# A nanobody against a Sphingomonas STAS/SEC14 domain protein

The target is a STAS/SEC14 domain-containing protein from Sphingomonas.

Target sequence: MFEEPGFTFGYDADGGILTITLVGLWTMQTVAAYAAATEELRGTAPPGATSDRTLVDLRRAHLHVRDVAAALSTFHERHAAQTRRTAVVVGSALGAIQARRISPARETRSFADIAAARAWLIAPGGADTDG

The site considered here comprises strand residues G6 to Y11 and L18, a helix face running from A33 to T44, and neighbouring loops that include E4, P5, A45, P46 and A49. The binder is a 120-residue nanobody, numbered sequentially along its chain rather than by an antibody scheme.

Starting sequence: QVQLQESGGGLVQAGGSLRLSCAASGSISSLLIIGWYRQAPGKQRELVAHSHMLAGTYYADSVKGRFTISRDNAKNTVYLQMNSLKPEDTAVYYCNAVRLGSSGGEDDYWGQGTQVTVSS

In silico complex, binder last:
């Protein structure tokens, strides 16, 4: 039995990193709630506030339902210009395949653990490193 | 659930300084907004300052340049440094937080308040 589907936003101020944790077996209702929360975060941010670095933890997420995967892919493509670097943390090879299907390939890198992801996000020129 | 507890209030002479603290029982790094309101006797509660998750700050015009809000995520504490205090700053100061919820977050959290009294 999966965890209750959901998401959590956080901020790592030391690294300037927006953190996003996704959990459970997602439905289209979960996608809609996620999109609404993303818009609330961005819409309430003061002028000039941005996060150039995003860490997405997918280790406990199941996003493979066809409609869910398609909607997330579209959502992330639409918002790709709002972040320079996105690190995705996955727990398995199957998780990595799942992550690639919902993420823009050019703007994301996959990692097996949070420490490696964080190190890549804060490194100078991390976006131009082939990973 | 986040519980908020203010401290640092008191009596101070005009022109003086005071630092308020708001200790949270949970991580403040995941809070959309955390900040301070105040309410003077017979008046409506008003926003004083807040800190957004993405590190932006807001100050009411009446306190700009005199008050500074800051976060210490490691201690789960938010501070309000109040300088050049005036009698009109006299109020009960409340810590307030808004969480960005996972499926319908609208939870507001409030502290019990701390009295600040500025004598002329």
């Amino acid at each position: 039995m999966f965890e209750e589907p959901g998401f959590t936003f956080g901020y790592d101020a030391d690294g300037g990193i927006l953190t996003i944790t996704l959990v459970g077996l997602w439905t289209m209702q979960t996608v809609a709630a996620y999109a609404a929360a993303t818009e609330e975060l961005r819409g309430t941010a003061p002028p000039g506030a941005t996060s150039d670095r995003t860490l997405v933890d997918l280790r406990r997420a199941h996003l493979h339902v066809r409609d869910v995967a398609a909607a997330l892919s579209t959502f992330h493509e639409r918002h790709a210009a709002q972040t320079r670097r996105t690190a995705v943390v996955v727990g398995s090879a199957l998780g990595a395949i799942q992550a690639r299907r919902i993420s823009p390939a050019r703007e994301t890198r996959s990692f097996a653990d949070i420490a490696a992801a964080r190190a890549w996000l804060i490194a100078p020129g991390g976006a131009d490193t082939d990973g | 659930q986040v519980q908020l507890q203010e401290s640092g209030g008191g009596l101070v002479q005009a022109g003086g300084s005071l630092r308020l603290s708001c200790a949270a029982s949970g991580s403040i790094s995941s809070l959309l907004i955390i900040g301070w309101y105040r309410q003077a006797p017979g008046k409506q509660r008003e926003l004083v300052a807040h800190s957004h998750m993405l590190a932006g700050t807001y100050y009411a015009d009446s306190v700009k340049g005199r008050f500074t809000i800051s976060r210490d995520n490691a201690k789960n504490t938010v501070y309000l440094q109040m300088n050049s205090l005036k009698p009109e700053d006299t109020a009960v100061y409340y810590c307030n937080a808004v969480r960005l919820g996972s499926s319908g977050g609208e939870d507001d959290y409030w502290g019990q308040g701390t009295q600040v009294t500025v004598s002329s």

All structures and outcomes below are model predictions, unverified by experiment. Each design makes two swaps in the template, the best binder so far. The first template is the starting sequence, which the model cannot place on the target with confidence.

## CDR2 and CDR3

Computationally, the design carrying L54->I in CDR2 and L100->Y in CDR3 binds less well than the template. Its position on the target is also uncertain, so no contact can explain the difference.

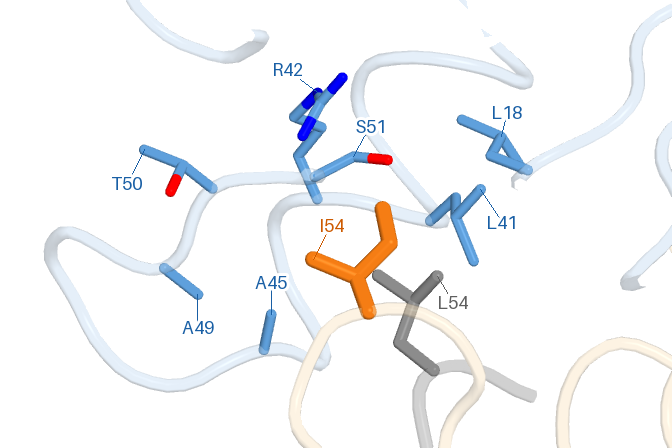
L54->I with target L18, L41 and A45; the old side chain is gray, the new one orange and the target's residues blue. Only one of the repeated predictions is pictured each time, with dashes for its possible hydrogen bonds; the text goes by what most predictions agree on, which may be fewer bonds.

The predicted effect of A55->F in CDR2 with L100->I is detrimental. These swaps add an aromatic ring and move an aliphatic branch toward the backbone, but no reliable binding mode emerges in which to interpret them.

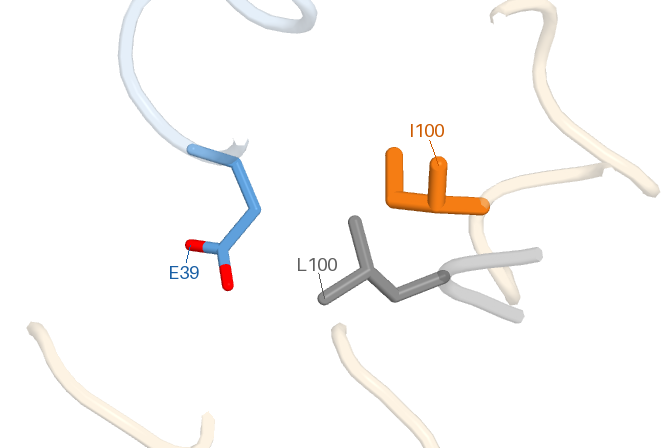
L100->I with target E39, the old binder laid onto the new pose.

The design with L54->Y and L100->F is classed as reducing predicted affinity. Aromatic rings offer more surface than leucines, yet the placement remains unresolved.

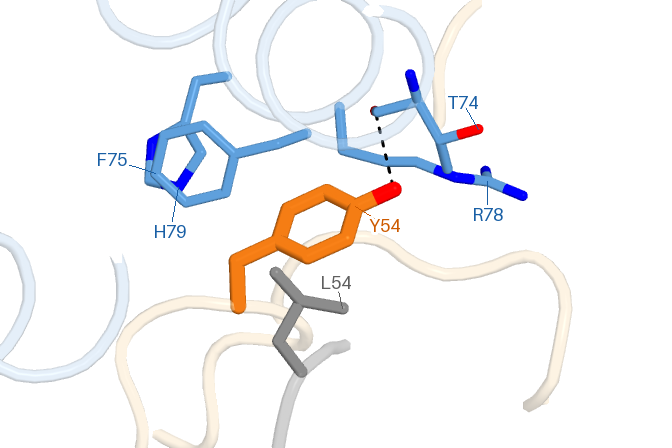
L54->Y with target T74, F75, R78 and H79, the old binder laid onto the new pose.

In the model, the binder with L54->I and the CDR3 swap S102->P compares unfavorably with the template. Proline stiffens a loop and removes a backbone hydrogen-bond donor, but without a dependable complex its role is unknown. The starting sequence remains the template.

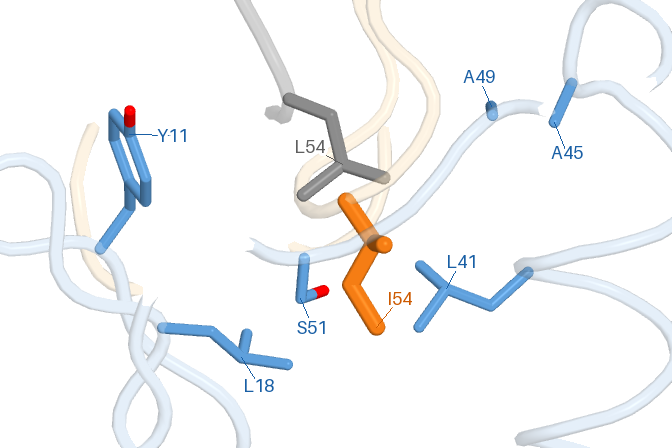
L54->I with target Y11, L18, L41 and A45.

The computed effect of E106->R and D108->E, both in CDR3, is strongly favorable. The binder now docks convincingly, with R106 resting against target E40 in a salt bridge, while E108 makes no lasting contact. Removing a negative charge that would repel E40 plausibly helps, although the swaps are not tested separately. Both enter the template.

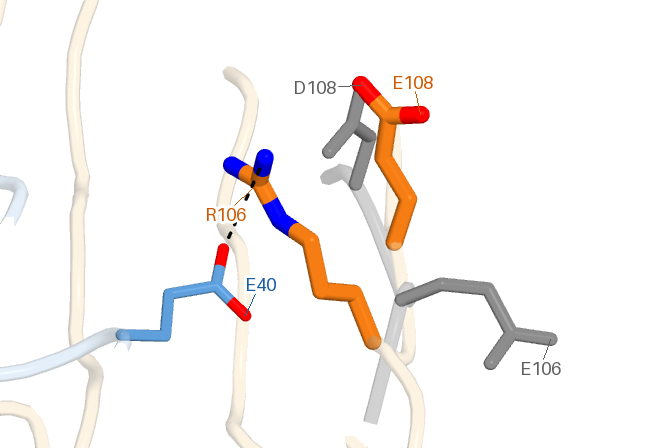
E106->R and D108->E with target E40.

## The strand, the helix and the adjoining loop

The pair S30->E in CDR1 and A55->G is predicted to enhance affinity. Binder S30 only grazes target F9 and G10, whereas the longer E30 packs against T8. Position 55 trades a light contact with target Y11 for equally light ones with P46 and A49. Better packing along the strand or a more accommodating CDR2 turn could be responsible, and both swaps are carried forward.

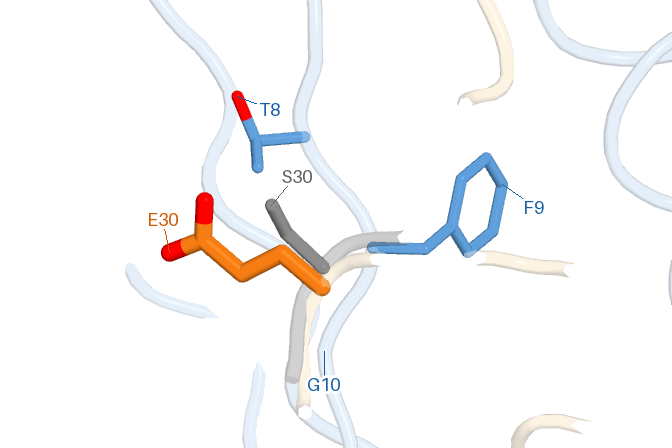
S30->E with target T8, F9 and G10.

Computationally, the design carrying S29->Y in CDR1 and L100->H binds less well than the template. Y29 keeps the backbone hydrogen bond to target Y11 and adds packing on G10. Like leucine, H100 lies against target F9 and A37, but it also reaches L41 and replaces packing on E40 with a hydrogen bond. A polar ring may suit this largely hydrophobic patch poorly, though the tyrosine could equally be at fault.

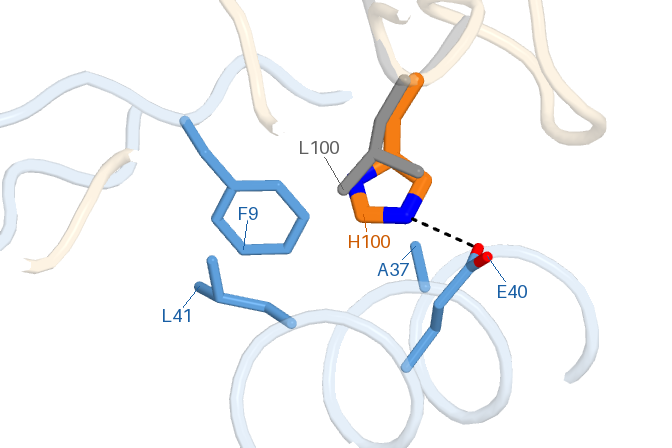
L100->H with target F9, A37, E40 and L41.

The modelled effect of S29->E with G55->R is detrimental. E29 preserves the backbone bond to target Y11. R55 presses against target G43 and A45, where glycine only brushes P46 and A49. Meanwhile, binder H52 loses its hydrogen bond to T44 and its packing on T44 and A45, suggesting that a large residue at 55 displaces its CDR2 neighbour.

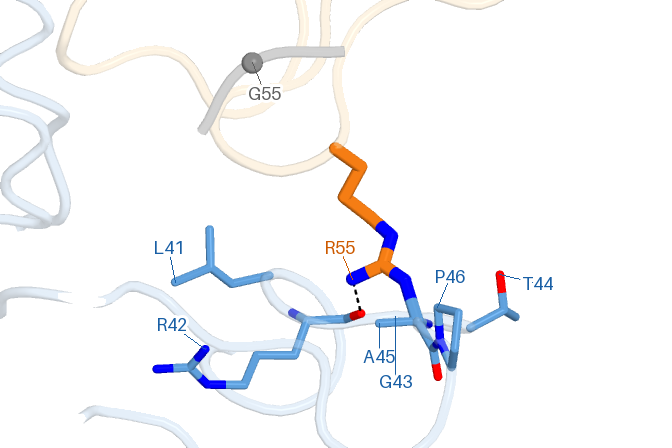
G55->R with target G43, T44, A45 and P46, the old binder laid onto the new pose.

E30->K together with H52->Y falls in the affinity-reducing class of predictions. K30 only skims target T8 to G10, giving up the packing of E30. In the template, H52 hydrogen-bonds to target T44 and its backbone while packing on T44, A45 and P46; Y52 retains only the T44 packing. Tyrosine probably cannot reproduce the bonding geometry of the smaller imidazole, and a new contact between binder L54 and target A45 does not compensate.

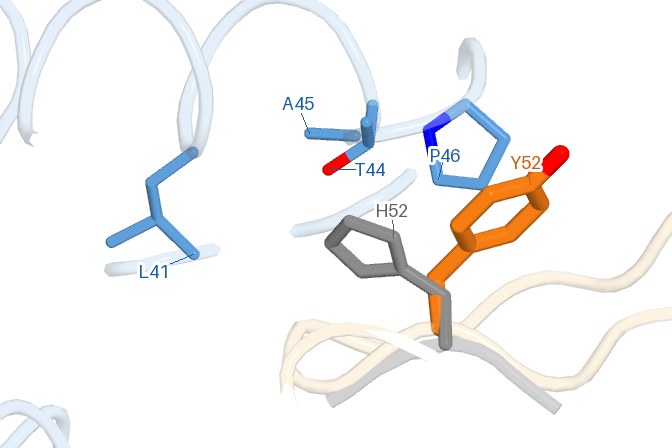
H52->Y with target L41, T44, A45 and P46.

In the model, the binder with G101->I and R106->S, both in CDR3, binds comparably to the template, which is retained. I101, like glycine, scarcely meets target F7, and S106 loses all steady contact, including the E40 salt bridge. Binder S102 rearranges its hydrogen bonding to F7 and packs on G6, while L54 gains contact with A49. These adjustments may offset the loss, or avoiding an acid at 106 may matter more than the salt bridge itself.

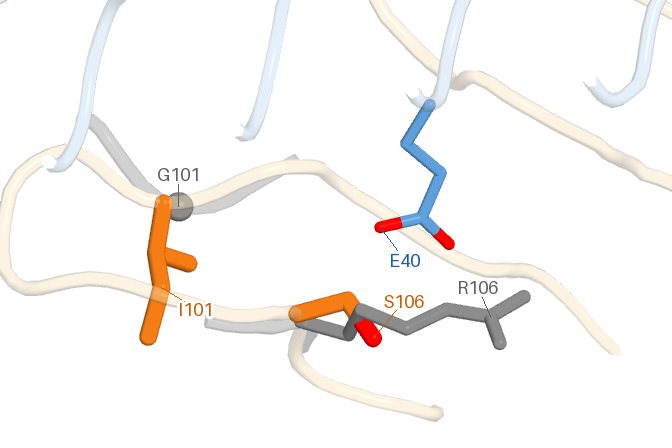
R106->S and G101->I, with target E40 drawn.

The predicted effect of G56->V in CDR2 with L100->I is unfavorable. V56 packs against target P46, which glycine hardly reaches, but binder H52 loses its own contact with that proline. I100 keeps target F9 and A37 and loses E40. Valine may crowd the histidine, and isoleucine's shape may fit the helix less well than leucine's.

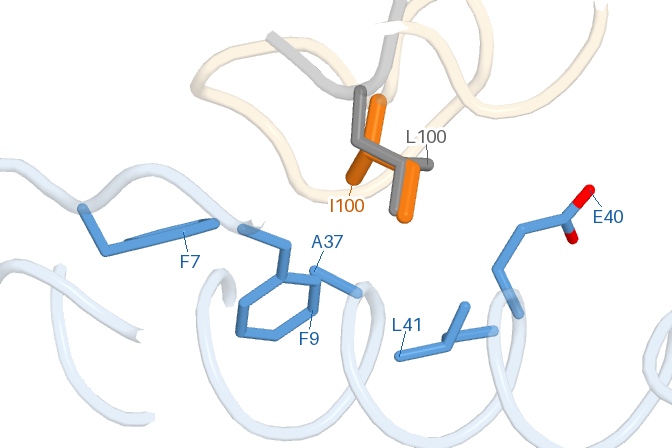
L100->I with target F9, A37, E40 and L41.

The design with H52->S and G55->I is classed as greatly reducing predicted affinity, and the model can no longer place it reliably. Serine is probably too short to replace the histidine's contacts with target T44, A45 and P46, while isoleucine adds bulk where glycine leaves room. Their separate contributions are unknown.

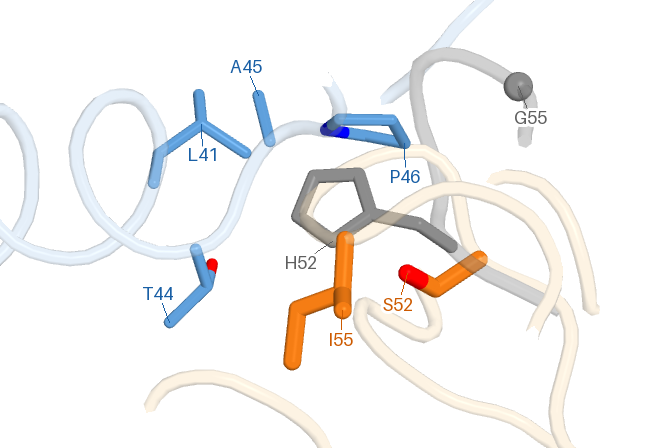
G55->I and H52->S with target L41, T44, A45 and P46, the variant laid onto the earlier design's pose.

## Along the strand from Y11 to E4

Computationally, the binder carrying S29->Y and S102->D compares unfavorably with the template. Y29 adds packing on target G10 and Y11 while keeping its backbone bond. D102 loses the backbone hydrogen bond that S102 makes with target F7, and only brushes P5 to F7. Backbone pairing at this end of the strand may be worth more than the added aromatic contact.

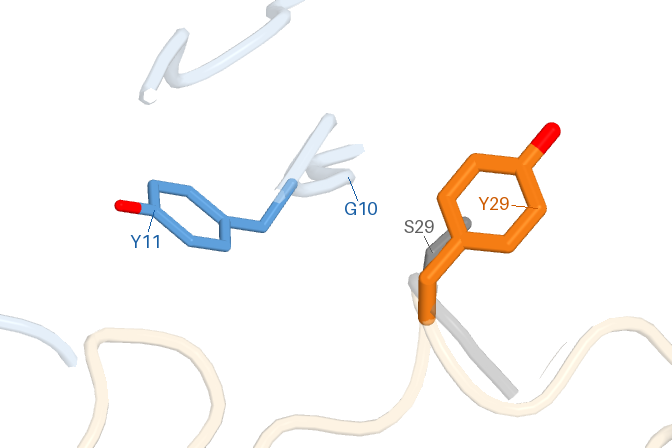
S29->Y with target G10 and Y11.

The computed effect of S29->W with G56->M is strongly detrimental. W29 keeps the backbone bond and covers target G10, Y11 and T19, while M56 packs on P46 more closely than glycine. These added contacts do not explain the decline, although every design that enlarges either position fares worse, hinting that both favor small residues.

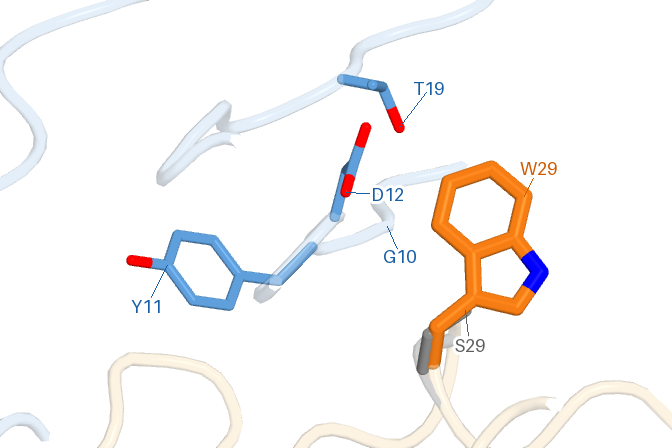
S29->W with target G10, Y11, D12 and T19.

The CDR3 pair S103->R and D107->N is predicted to enhance affinity. S103 makes only glancing contact with target P5, F7 and A33, whereas R103 forms a salt bridge with E4. Position 107 has no stable contact before or after. The new ion pair is a plausible cause, but removing an acid could also help near a site bearing E4 and E40. Both swaps join the template.

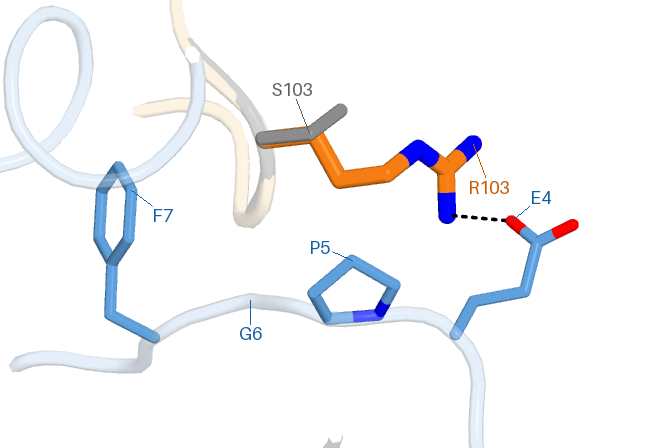
S103->R with target E4, P5, G6 and F7.

In the model, the design with M53->I in CDR2 and G104->S in CDR3 binds less well than the template. Binder M53 spans target F9, G10, Y11 and L41, whereas the shorter I53 misses Y11. S104 loses glycine's faint contacts with F7 and A33, although binder L100 gains packing on L41. Methionine's flexible reach may better bridge strand and helix, and glycine may better suit the CDR3 turn.

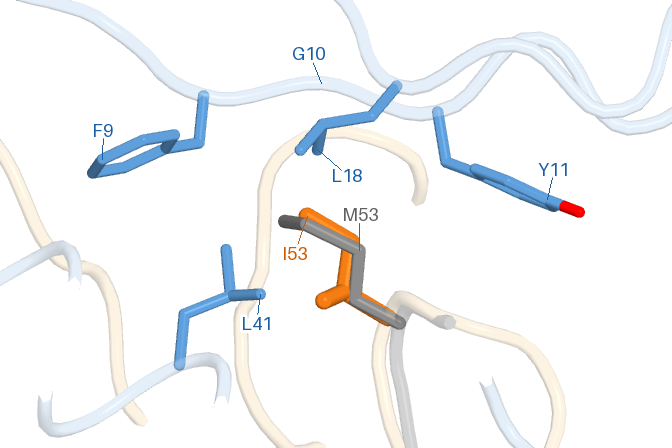
M53->I with target F9, G10, Y11 and L41.

## The resulting interface

The best design overall carries S30->E, A55->G, S103->R, E106->R, D107->N and D108->E. It has a confidently modelled interface and is predicted to bind far better than the starting sequence.

Final sequence: QVQLQESGGGLVQAGGSLRLSCAASGSISELLIIGWYRQAPGKQRELVAHSHMLGGTYYADSVKGRFTISRDNAKNTVYLQMNSLKPEDTAVYYCNAVRLGSRGGRNEYWGQGTQVTVSS

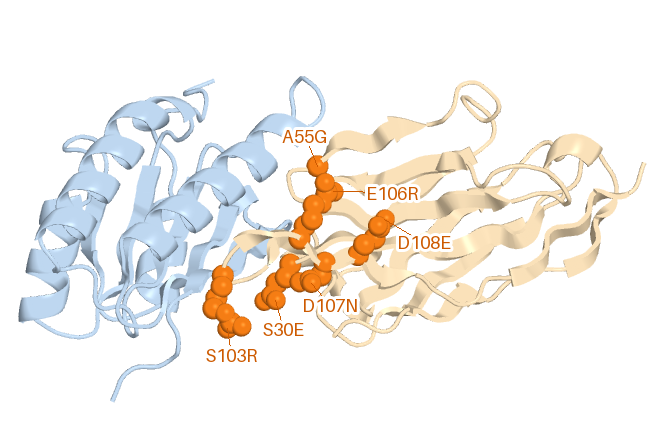
The whole final complex, with the target pale blue, the binder pale orange and the side chains that differ from the start as orange spheres.

Because every swap has a partner, the preferences at single positions are inferences. The predictions favor a hydrophobic centre, with binder M53 and L54 against target Y11 and L41, L32 against E40 and L41, and L100 against F9, A37 and E40. At the end of the helix they favor H52, which packs on target L41, T44, A45 and P46 and hydrogen-bonds to T44 and the nearby backbone. Along the strand they favor serines at binder 29 and 102, paired through their backbones with target Y11 and F7, and E30 against T8. The acidic parts of the site appear to suit R103 opposite E4 and a non-acidic residue at 106, where arginine pairs with E40 but serine seems tolerated.

The predictions argue against bulk at binder 29, 55 and 56, replacement of H52, isoleucine or rings in place of the central methionine and leucines, and acids at 102 or 106. Extra contact appears to offer little when it disturbs the histidine or the backbone pairing.